Student: A serine sits at the start of a helix in this site, with a run of hydrophobic residues just after it. The target is a carrier domain-containing protein from an unclassified Saccharothrix.

Target sequence: MSTDPDIEHEIRKIIEVDLRWPVSQGELTSATKLGQDGLNLDSVMIIEFGIRVEQRFQTQFSDEEILGLADRTVGETAEYLRQRLADRS

Starting minibinder, 90 residues: PKMTKEEVKEILFSRLKDTIFEEIFEEFFDELEKTGELEEIFANYPTAIAFLILYRIFLKKAMKKGFSDEEAKEIREIFFEVYEYIKKKQ

Modelled complex:
């Protein structure tokens, strides 16, 4: 069963490697927001982020869940995923 | 007045014209129109959000069909430009 730190690590990889989003050193922490006041992923990038999360963790979000990721932090996203994956197993 | 689904489609296809993606998007929209899904999305959401939902649906189909990272990037850039235009009109 994956822990929040393992899930956060995979989320950071999606952001930095898959999306190639520029992240300043120290800017990407558990408290960092994905959208406004954080990484500033725009709405188009939030959609791609959500799809890559779905693929990486073999899960499926609703449209509302994907769009709502813009208001979450890295840590909140990881906790949400942890809950979904735990319920599945 | 907000943009209609027809206006959104027109602007998107103006950016897709003469690209390798034009035919794939024609088929995509034809499928969504035949099932009524296109009408449903634009009826249930503000126009800009409806457009993002279309992007999500397309991207999920495209990733299953094996588009390259370069192709996905080109599509993303086109969608970003159209999305920004839609937001300016709202």
């Amino acid at each position: 069963m994956s822990t929040d730190p393992d899930i956060e690590h995979e989320i950071r990889k999606i952001i930095e490697v898959d999306l190639r989003w520029p992240v300043s050193q120290g800017e990407l922490t558990s408290a960092t927001k994905l959208g406004q006041d954080g990484l500033n992923l725009d709405s188009v990038m939030i959609i791609e982020f959500g799809i890559r999360v779905e693929q990486r963790f073999q899960t499926q979000f609703s449209d509302e869940e994907i769009l709502g990721l813009a208001d979450r932090t890295v840590g909140e996203t990881a906790e949400y995923l942890r809950q979904r994956l735990a319920d599945r197993s | 007045p907000k943009m209609t689904k027809e206006e959104v489609k027109e602007i998107l296809f103006s950016r897709l014209k003469d690209t390798i993606f034009e035919e794939i998007f024609e088929e995509f929209f034809d499928e969504l129109e035949k099932t009524g899904e296109l009408e449903e999305i634009f009826a249930n959401y503000p126009t800009a959000i409806a457009f993002l939902i279309l992007y999500r649906i397309f991207l999920k189909k495209a990733m299953k069909k094996g588009f390259s990272d370069e192709e996905a990037k080109e599509i993303r850039e086109i969608f970003f430009e159209v999305y920004e235009y839609i937001k300016k009109k709202q």

How do the two fit together?

Tutor: Every structure and binding effect here is predicted by computer rather than measured at the bench. That serine is the target's Ser43, hydrogen-bonded to the binder's Tyr83. The binder's helices 4 and 5 cover the target's Val44, Ile47 and Ile51 and reach the acidic residues around them. Each round mutates the incumbent, the best design so far. Mutated residues always belong to the binder, and the partners they contact to the target.

Student: Round 1 is Y45F/R56Q/R76K. What do those residues hold?

Tutor: Tyr45, in a loop, hydrogen-bonds to Glu64. Arg56, on helix 4, lies against Ile47, Ile51 and Ile66, forms salt bridges with Glu54 and Asp63, and hydrogen-bonds to the Phe61 backbone. Arg76, on helix 5, covers Val44 and Met45 and pairs with Glu48. The variant underperforms badly in silico, with no reliable binding pose. Losing a hydroxyl and two guanidinium groups together may cost too many polar contacts.

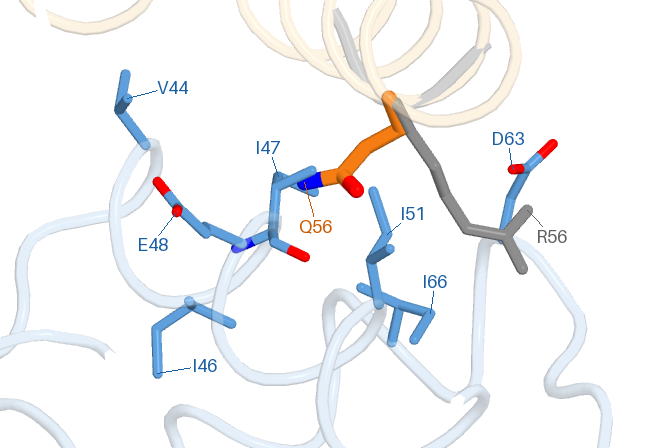
R56Q is overlaid on the earlier pose near Ile47, Ile51 and Asp63, with the old side chain gray, the new one orange and target residues blue. Each close-up shows one of several predicted models, with close polar atoms joined by dashes; the discussion ignores those that don't recur across predictions.

Student: Round 2 tries K73R/Q90E, on helix 5 and at the C-terminus. Neither old residue keeps contact with the target.

Tutor: The pair is expected to enhance affinity greatly and becomes the incumbent. Neither new residue makes a lasting contact, but the binder's Asp69 gains a salt bridge to the target's Arg52, and Arg76 now also packs against Glu48. Helix 5 may settle better, though the contacts don't show how either mutation contributes.

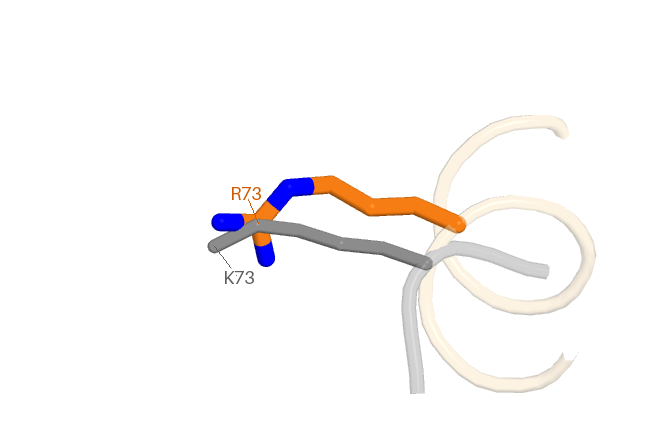
K73R is shown, with no target residue near enough to draw.

Student: What about Y55R/A72Y in round 3?

Tutor: Tyr55, on helix 4, rests on Val44 and Ile47, while Ala72, on helix 5, grazes Arg52. A large reduction in affinity is expected, and the placement becomes uncertain. A charge probably suits that hydrophobic patch poorly, though the bulk added at 72 could also matter.

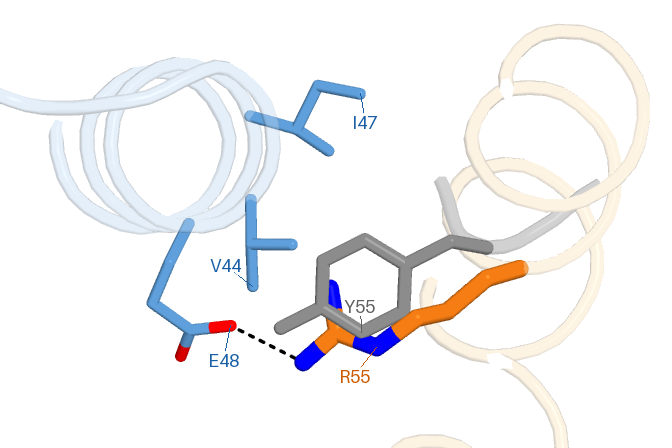
Y55R is shown beside Val44, Ile47 and Glu48.

Student: Round 4 combines R56N/F80I/Y83S.

Tutor: Besides Arg56, that changes two aromatics on helix 5: Phe80, against Asp42 and Val44, and Tyr83, against Ser43 and Val44. In silico it underperforms severely, without a dependable pose. All three replacements are smaller, which plausibly leaves gaps at both ends of the site.

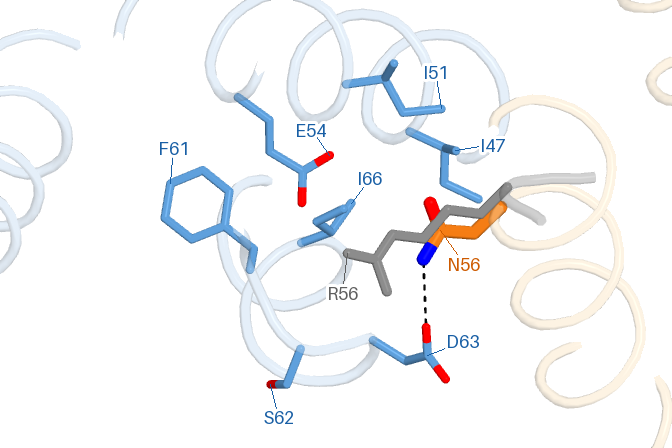
R56N is shown with Ile47, Ile51, Glu54 and Asp63.

Student: Round 5 is R56K/R76F, at the arginines that pair with Glu54, Asp63 and Glu48. Is a positive charge at 56 enough?

Tutor: This combination is expected to reduce affinity sharply. Lys56 keeps the three isoleucines and Asp63 but loses Glu54 and the Phe61 backbone, probably because one amino group cannot span as many partners as a guanidinium. Phe76 covers Val44 and Met45 without the Glu48 salt bridge, and the binder's Arg73 comes near the target's like-charged Arg20.

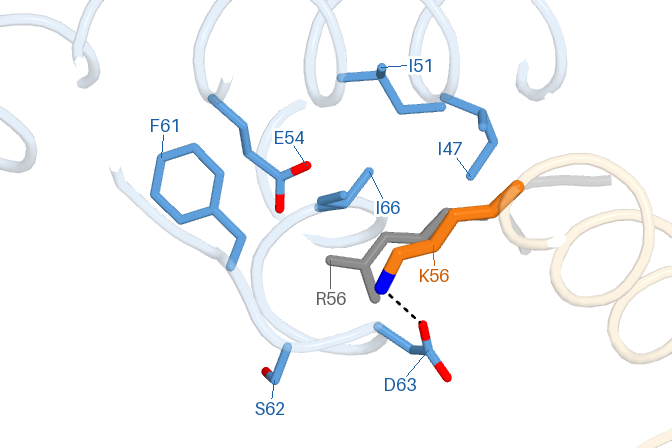
R56K is shown among Ile47, Ile51, Glu54, Phe61 and Asp63.

Student: In round 6, K2P/A72L changes an N-terminal lysine with no regular partner and the alanine that grazes Arg52.

Tutor: It outperforms the incumbent in silico and replaces it. Pro2 has no regular partner either, and Leu72 still only brushes Arg52, so the contacts don't explain the gain.

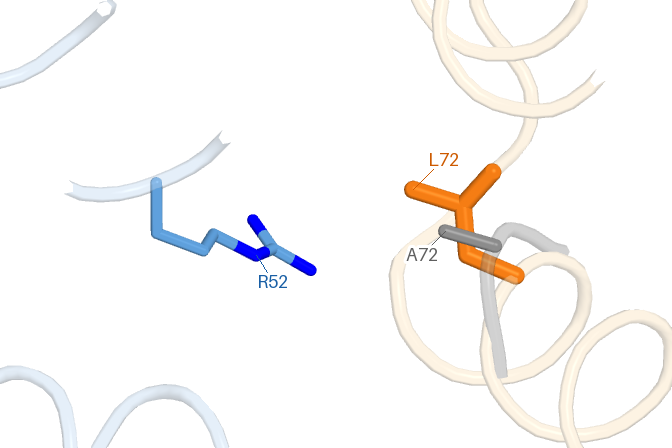
A72L is shown next to Arg52.

Student: What happens with R76N/F80A in round 7?

Tutor: In this incumbent, Arg76 touches Met45 and pairs with Glu48, and Phe80 lies on Asp42 and Val44. Affinity is expected to stay about the same, so the incumbent remains. Asn76 only skims Val44, Met45 and Glu48, while Ala80 keeps Val44. Apparently neither the salt bridge nor the ring is essential.

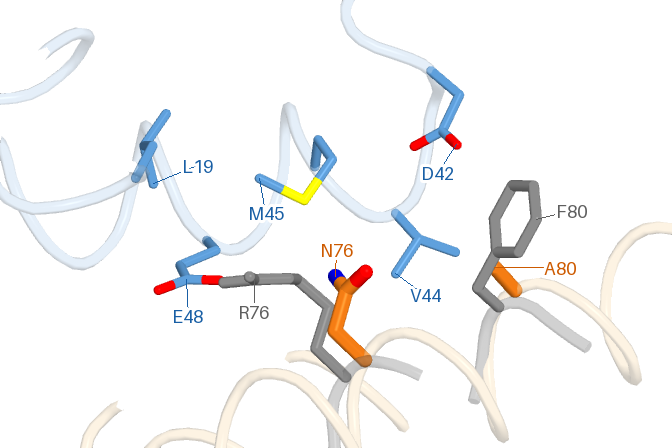
R76N and F80A are shown near Asp42, Val44, Met45 and Glu48.

Student: Round 8, R56K/R76L/F80K, changes those two positions along with the arginine that links Glu54, Asp63 and Phe61.

Tutor: That underperforms in silico. Leu76 covers Val44 and Met45, and Lys80 pairs with Asp42 while touching Val44. Lys56 again misses Glu54 and Phe61. Since 76 and 80 tolerate change in round 7, position 56 is the likeliest cause.

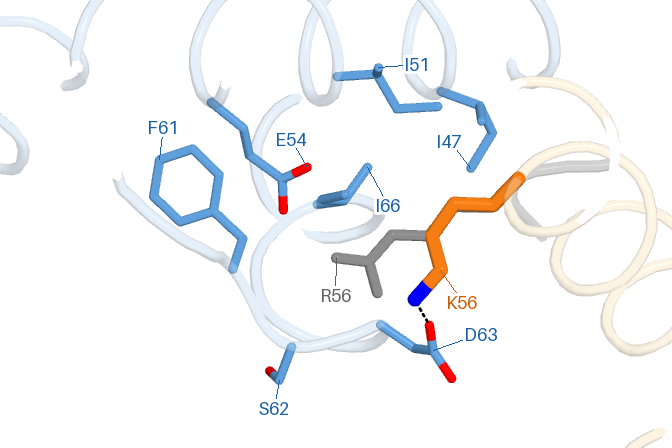
R56K is shown with Glu54, Phe61, Asp63 and Ile66.

Student: And R56E/M63I in round 9?

Tutor: Arg56 has its two acidic partners, and Met63, on helix 4, lies against Ile51 and Arg52. The mutations are expected to reduce affinity greatly, and no trustworthy pose emerges. Glutamate would likely be repelled by Glu54 and Asp63. The effect of Ile63 cannot be separated from that.

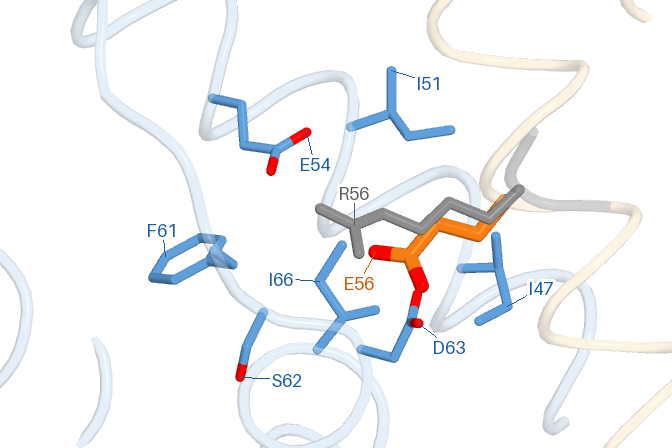
R56E is overlaid on the earlier pose near Glu54 and Asp63.

Student: Round 10 uses Y45D/R56D/R76V. The old residues engage Glu64, the Glu54 and Asp63 pair, and Glu48, respectively.

Tutor: The variant underperforms by a wide margin in silico, and its position on the target is unresolved. Two new carboxylates would face an already acidic surface, so repulsion is a reasonable inference.

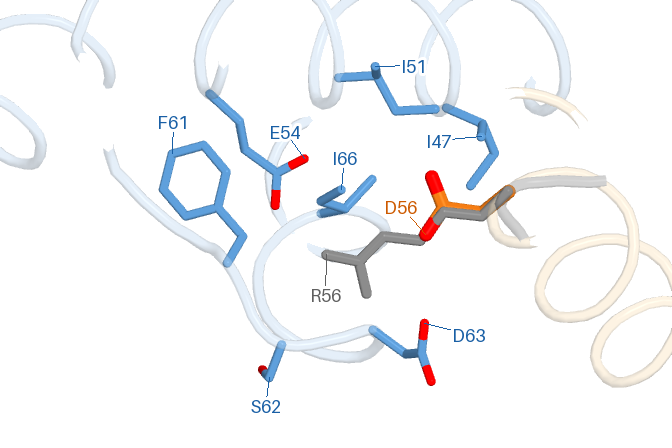
R56D is overlaid on the earlier pose beside Ile51, Glu54 and Asp63.

Student: What does round 11 give, with L59Q/R76M?

Tutor: Leu59, on helix 4, packs against Glu48 and Ile51, and Arg76 pairs with that same glutamate. Expect a steep reduction in affinity, with no well-defined complex. Round 7 manages without the salt bridge, so suspicion falls on placing a polar amide against Ile51, although Met76 may contribute.

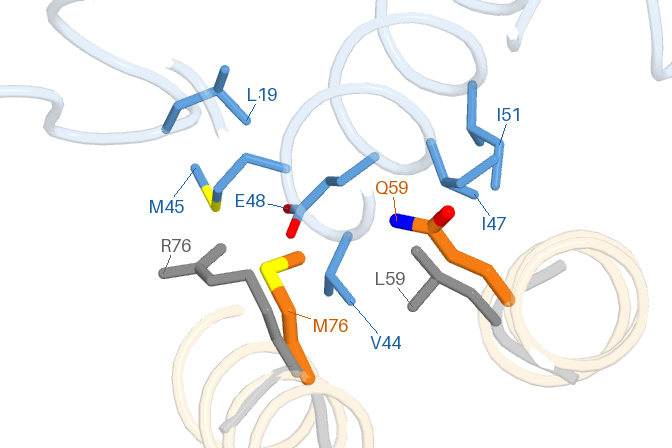
L59Q and R76M are overlaid on the earlier pose near Met45, Glu48 and Ile51.

Student: Round 12 is R56K/R76L/F80S, again at the two salt-bridging arginines and the ring over Asp42 and Val44.

Tutor: It is expected to reduce affinity. Lys56 keeps Ile47, Ile51 and Asp63 but loses Ile66, Glu54 and Phe61. Leu76 covers Val44 and Met45, and Ser80 hardly reaches Val44. The binder's Arg73 gains a hydrogen bond to the target's Leu19 backbone, while the binder's Glu84 nears the like-charged Asp42. The similar result in round 8 points toward the shared mutations, especially Lys56.

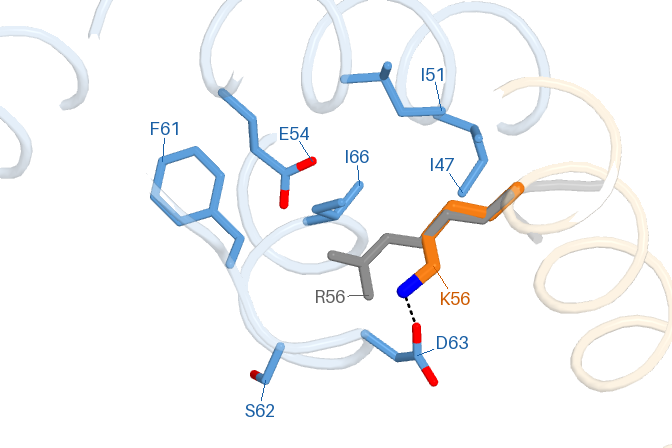
R56K is shown beside Ile47, Ile51, Asp63 and Ile66.

Student: How about L59V/K60R/F80R in round 13?

Tutor: Leu59 touches Glu48 and Ile51, its neighbor Lys60 touches Ile51 and pairs with Glu54, and Phe80 covers Asp42 and Val44. The variant performs about level with the incumbent in silico and is not adopted. Val59 keeps only Ile51, and Arg60 only Glu54. Arg80 pairs with Asp42 while touching Val44, and the binder's Met63 picks up Gln55. Small gains and losses may cancel.

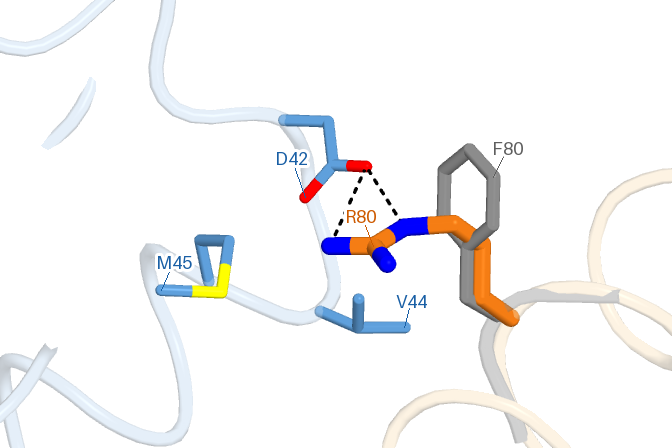
F80R is shown with Asp42, Val44 and Met45.

Student: Round 14 brings Y55N/R76D, at the ring on Val44 and Ile47 and the partner of Glu48.

Tutor: Affinity is expected to be much reduced. Asn55 scarcely reaches its two hydrophobic neighbors, and Asp76 touches Val44 and Met45 but sits near the negative Glu48. The binder's Leu52 and Tyr83 also lose Val44. Looser packing and repulsion could both be responsible.

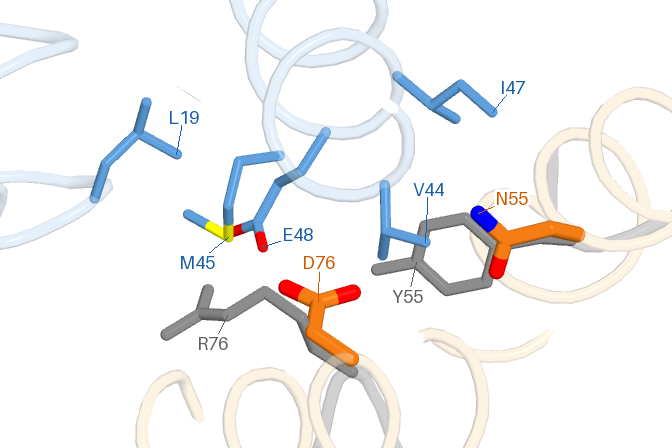
Y55N and R76D are shown near Val44, Met45, Ile47 and Glu48.

Student: Round 15, I53Y/Y55M/L59V, stays within helix 4.

Tutor: Ile53 lies against Asp63, Tyr55 against Val44 and Ile47, and Leu59 against Glu48 and Ile51. The trio underperforms heavily in silico and finds no convincing pose. Val59 is tolerated in round 13, so crowding at 53 or the missing ring at 55 seems more likely to matter.

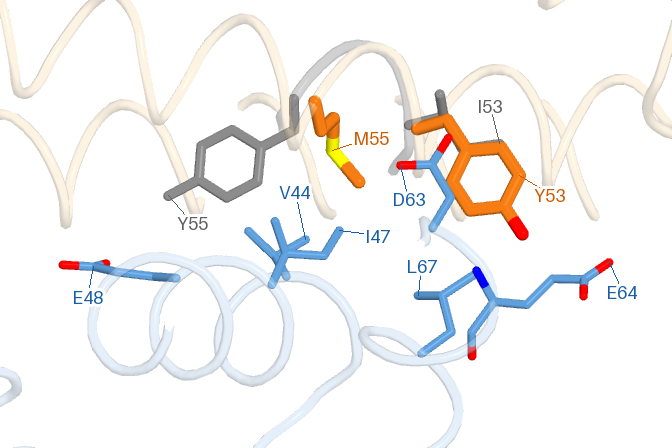
I53Y and Y55M are shown with Val44, Ile47, Asp63 and Leu67.

Student: In round 16, Y55R/L72Q/Y83F changes the ring on Val44 and Ile47, the leucine brushing Arg52, and the tyrosine bonded to Ser43.

Tutor: These are expected to reduce affinity substantially, and the pose is again unreliable. Arg55 echoes round 3, which suggests it fits poorly. Phe83 also lacks the hydroxyl for Ser43, so the cause may be shared.

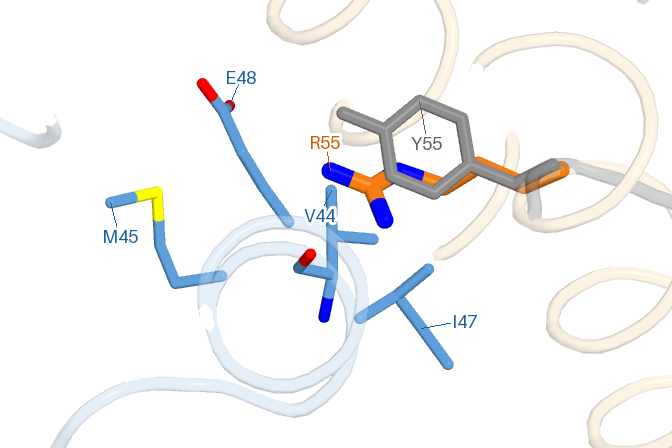
Y55R is overlaid on the earlier pose near Val44, Met45 and Ile47.

Student: What follows from I24L/N44K/D69E in round 17?

Tutor: Ile24, on helix 2, and Asn44, on helix 3, have no persistent target contacts, while Asp69, on helix 5, pairs with Arg52. The variant outperforms the incumbent in silico and is carried forward. Lys44 adds a salt bridge to Glu64, Glu69 keeps Arg52, and Leu24 still has no regular partner. The new charge pair is a plausible reason, but no variant isolates it.

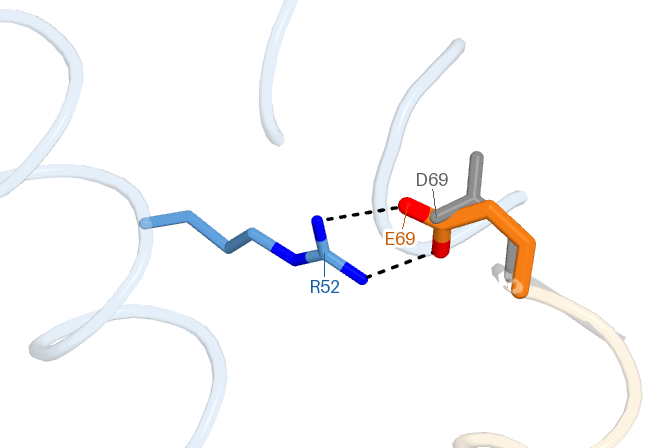
D69E is shown beside Arg52.

Student: Which design is best overall?

Tutor: That one, carrying K2P/I24L/N44K/D69E/A72L/K73R/Q90E. It far outperforms the start in silico, with a confidently predicted interface, although its Arg73 sits near the target's like-charged Arg20.

Final sequence: PPMTKEEVKEILFSRLKDTIFEELFEEFFDELEKTGELEEIFAKYPTAIAFLILYRIFLKKAMKKGFSEEELREIREIFFEVYEYIKKKE

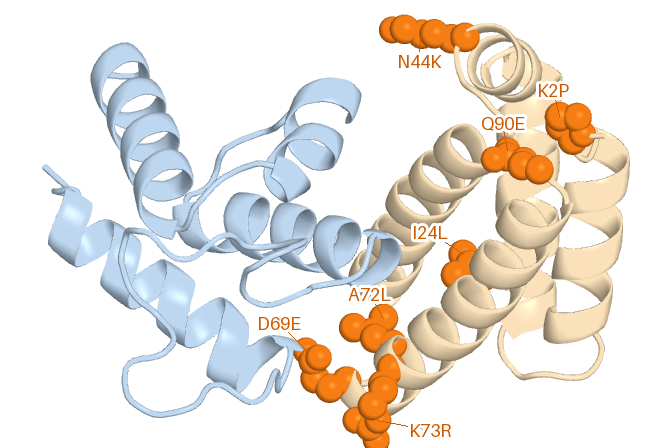
The final complex has the target in pale blue, the binder in pale orange and side chains changed from the start as orange spheres.

Student: So what does this target want from a binder?

Tutor: The predictions favor keeping the center of helix 4. Arginine at 56 offers a long chain for the target's isoleucines and a head that reaches Glu54, Asp63 and the Phe61 backbone. Tyrosine at 55 and hydrophobic residues at 52 and 59 cover Val44, Ile47 and Ile51. Every variant changing 55 or 56 underperforms in silico, though always alongside other mutations.

Around that center, they favor complementary charges: positive at 44 for Glu64, positive at 60 for Glu54, and negative at 69 for Arg52. Tyr45 and Tyr83 supply hydrogen bonds to Glu64 and Ser43, with their individual value untested. Positions 76 and 80 look more forgiving. The predictions argue against acidic residues at 45, 56 or 76, against shortening Arg56 even to lysine, and against charged or small polar side chains on the hydrophobic patch at 55 and 59.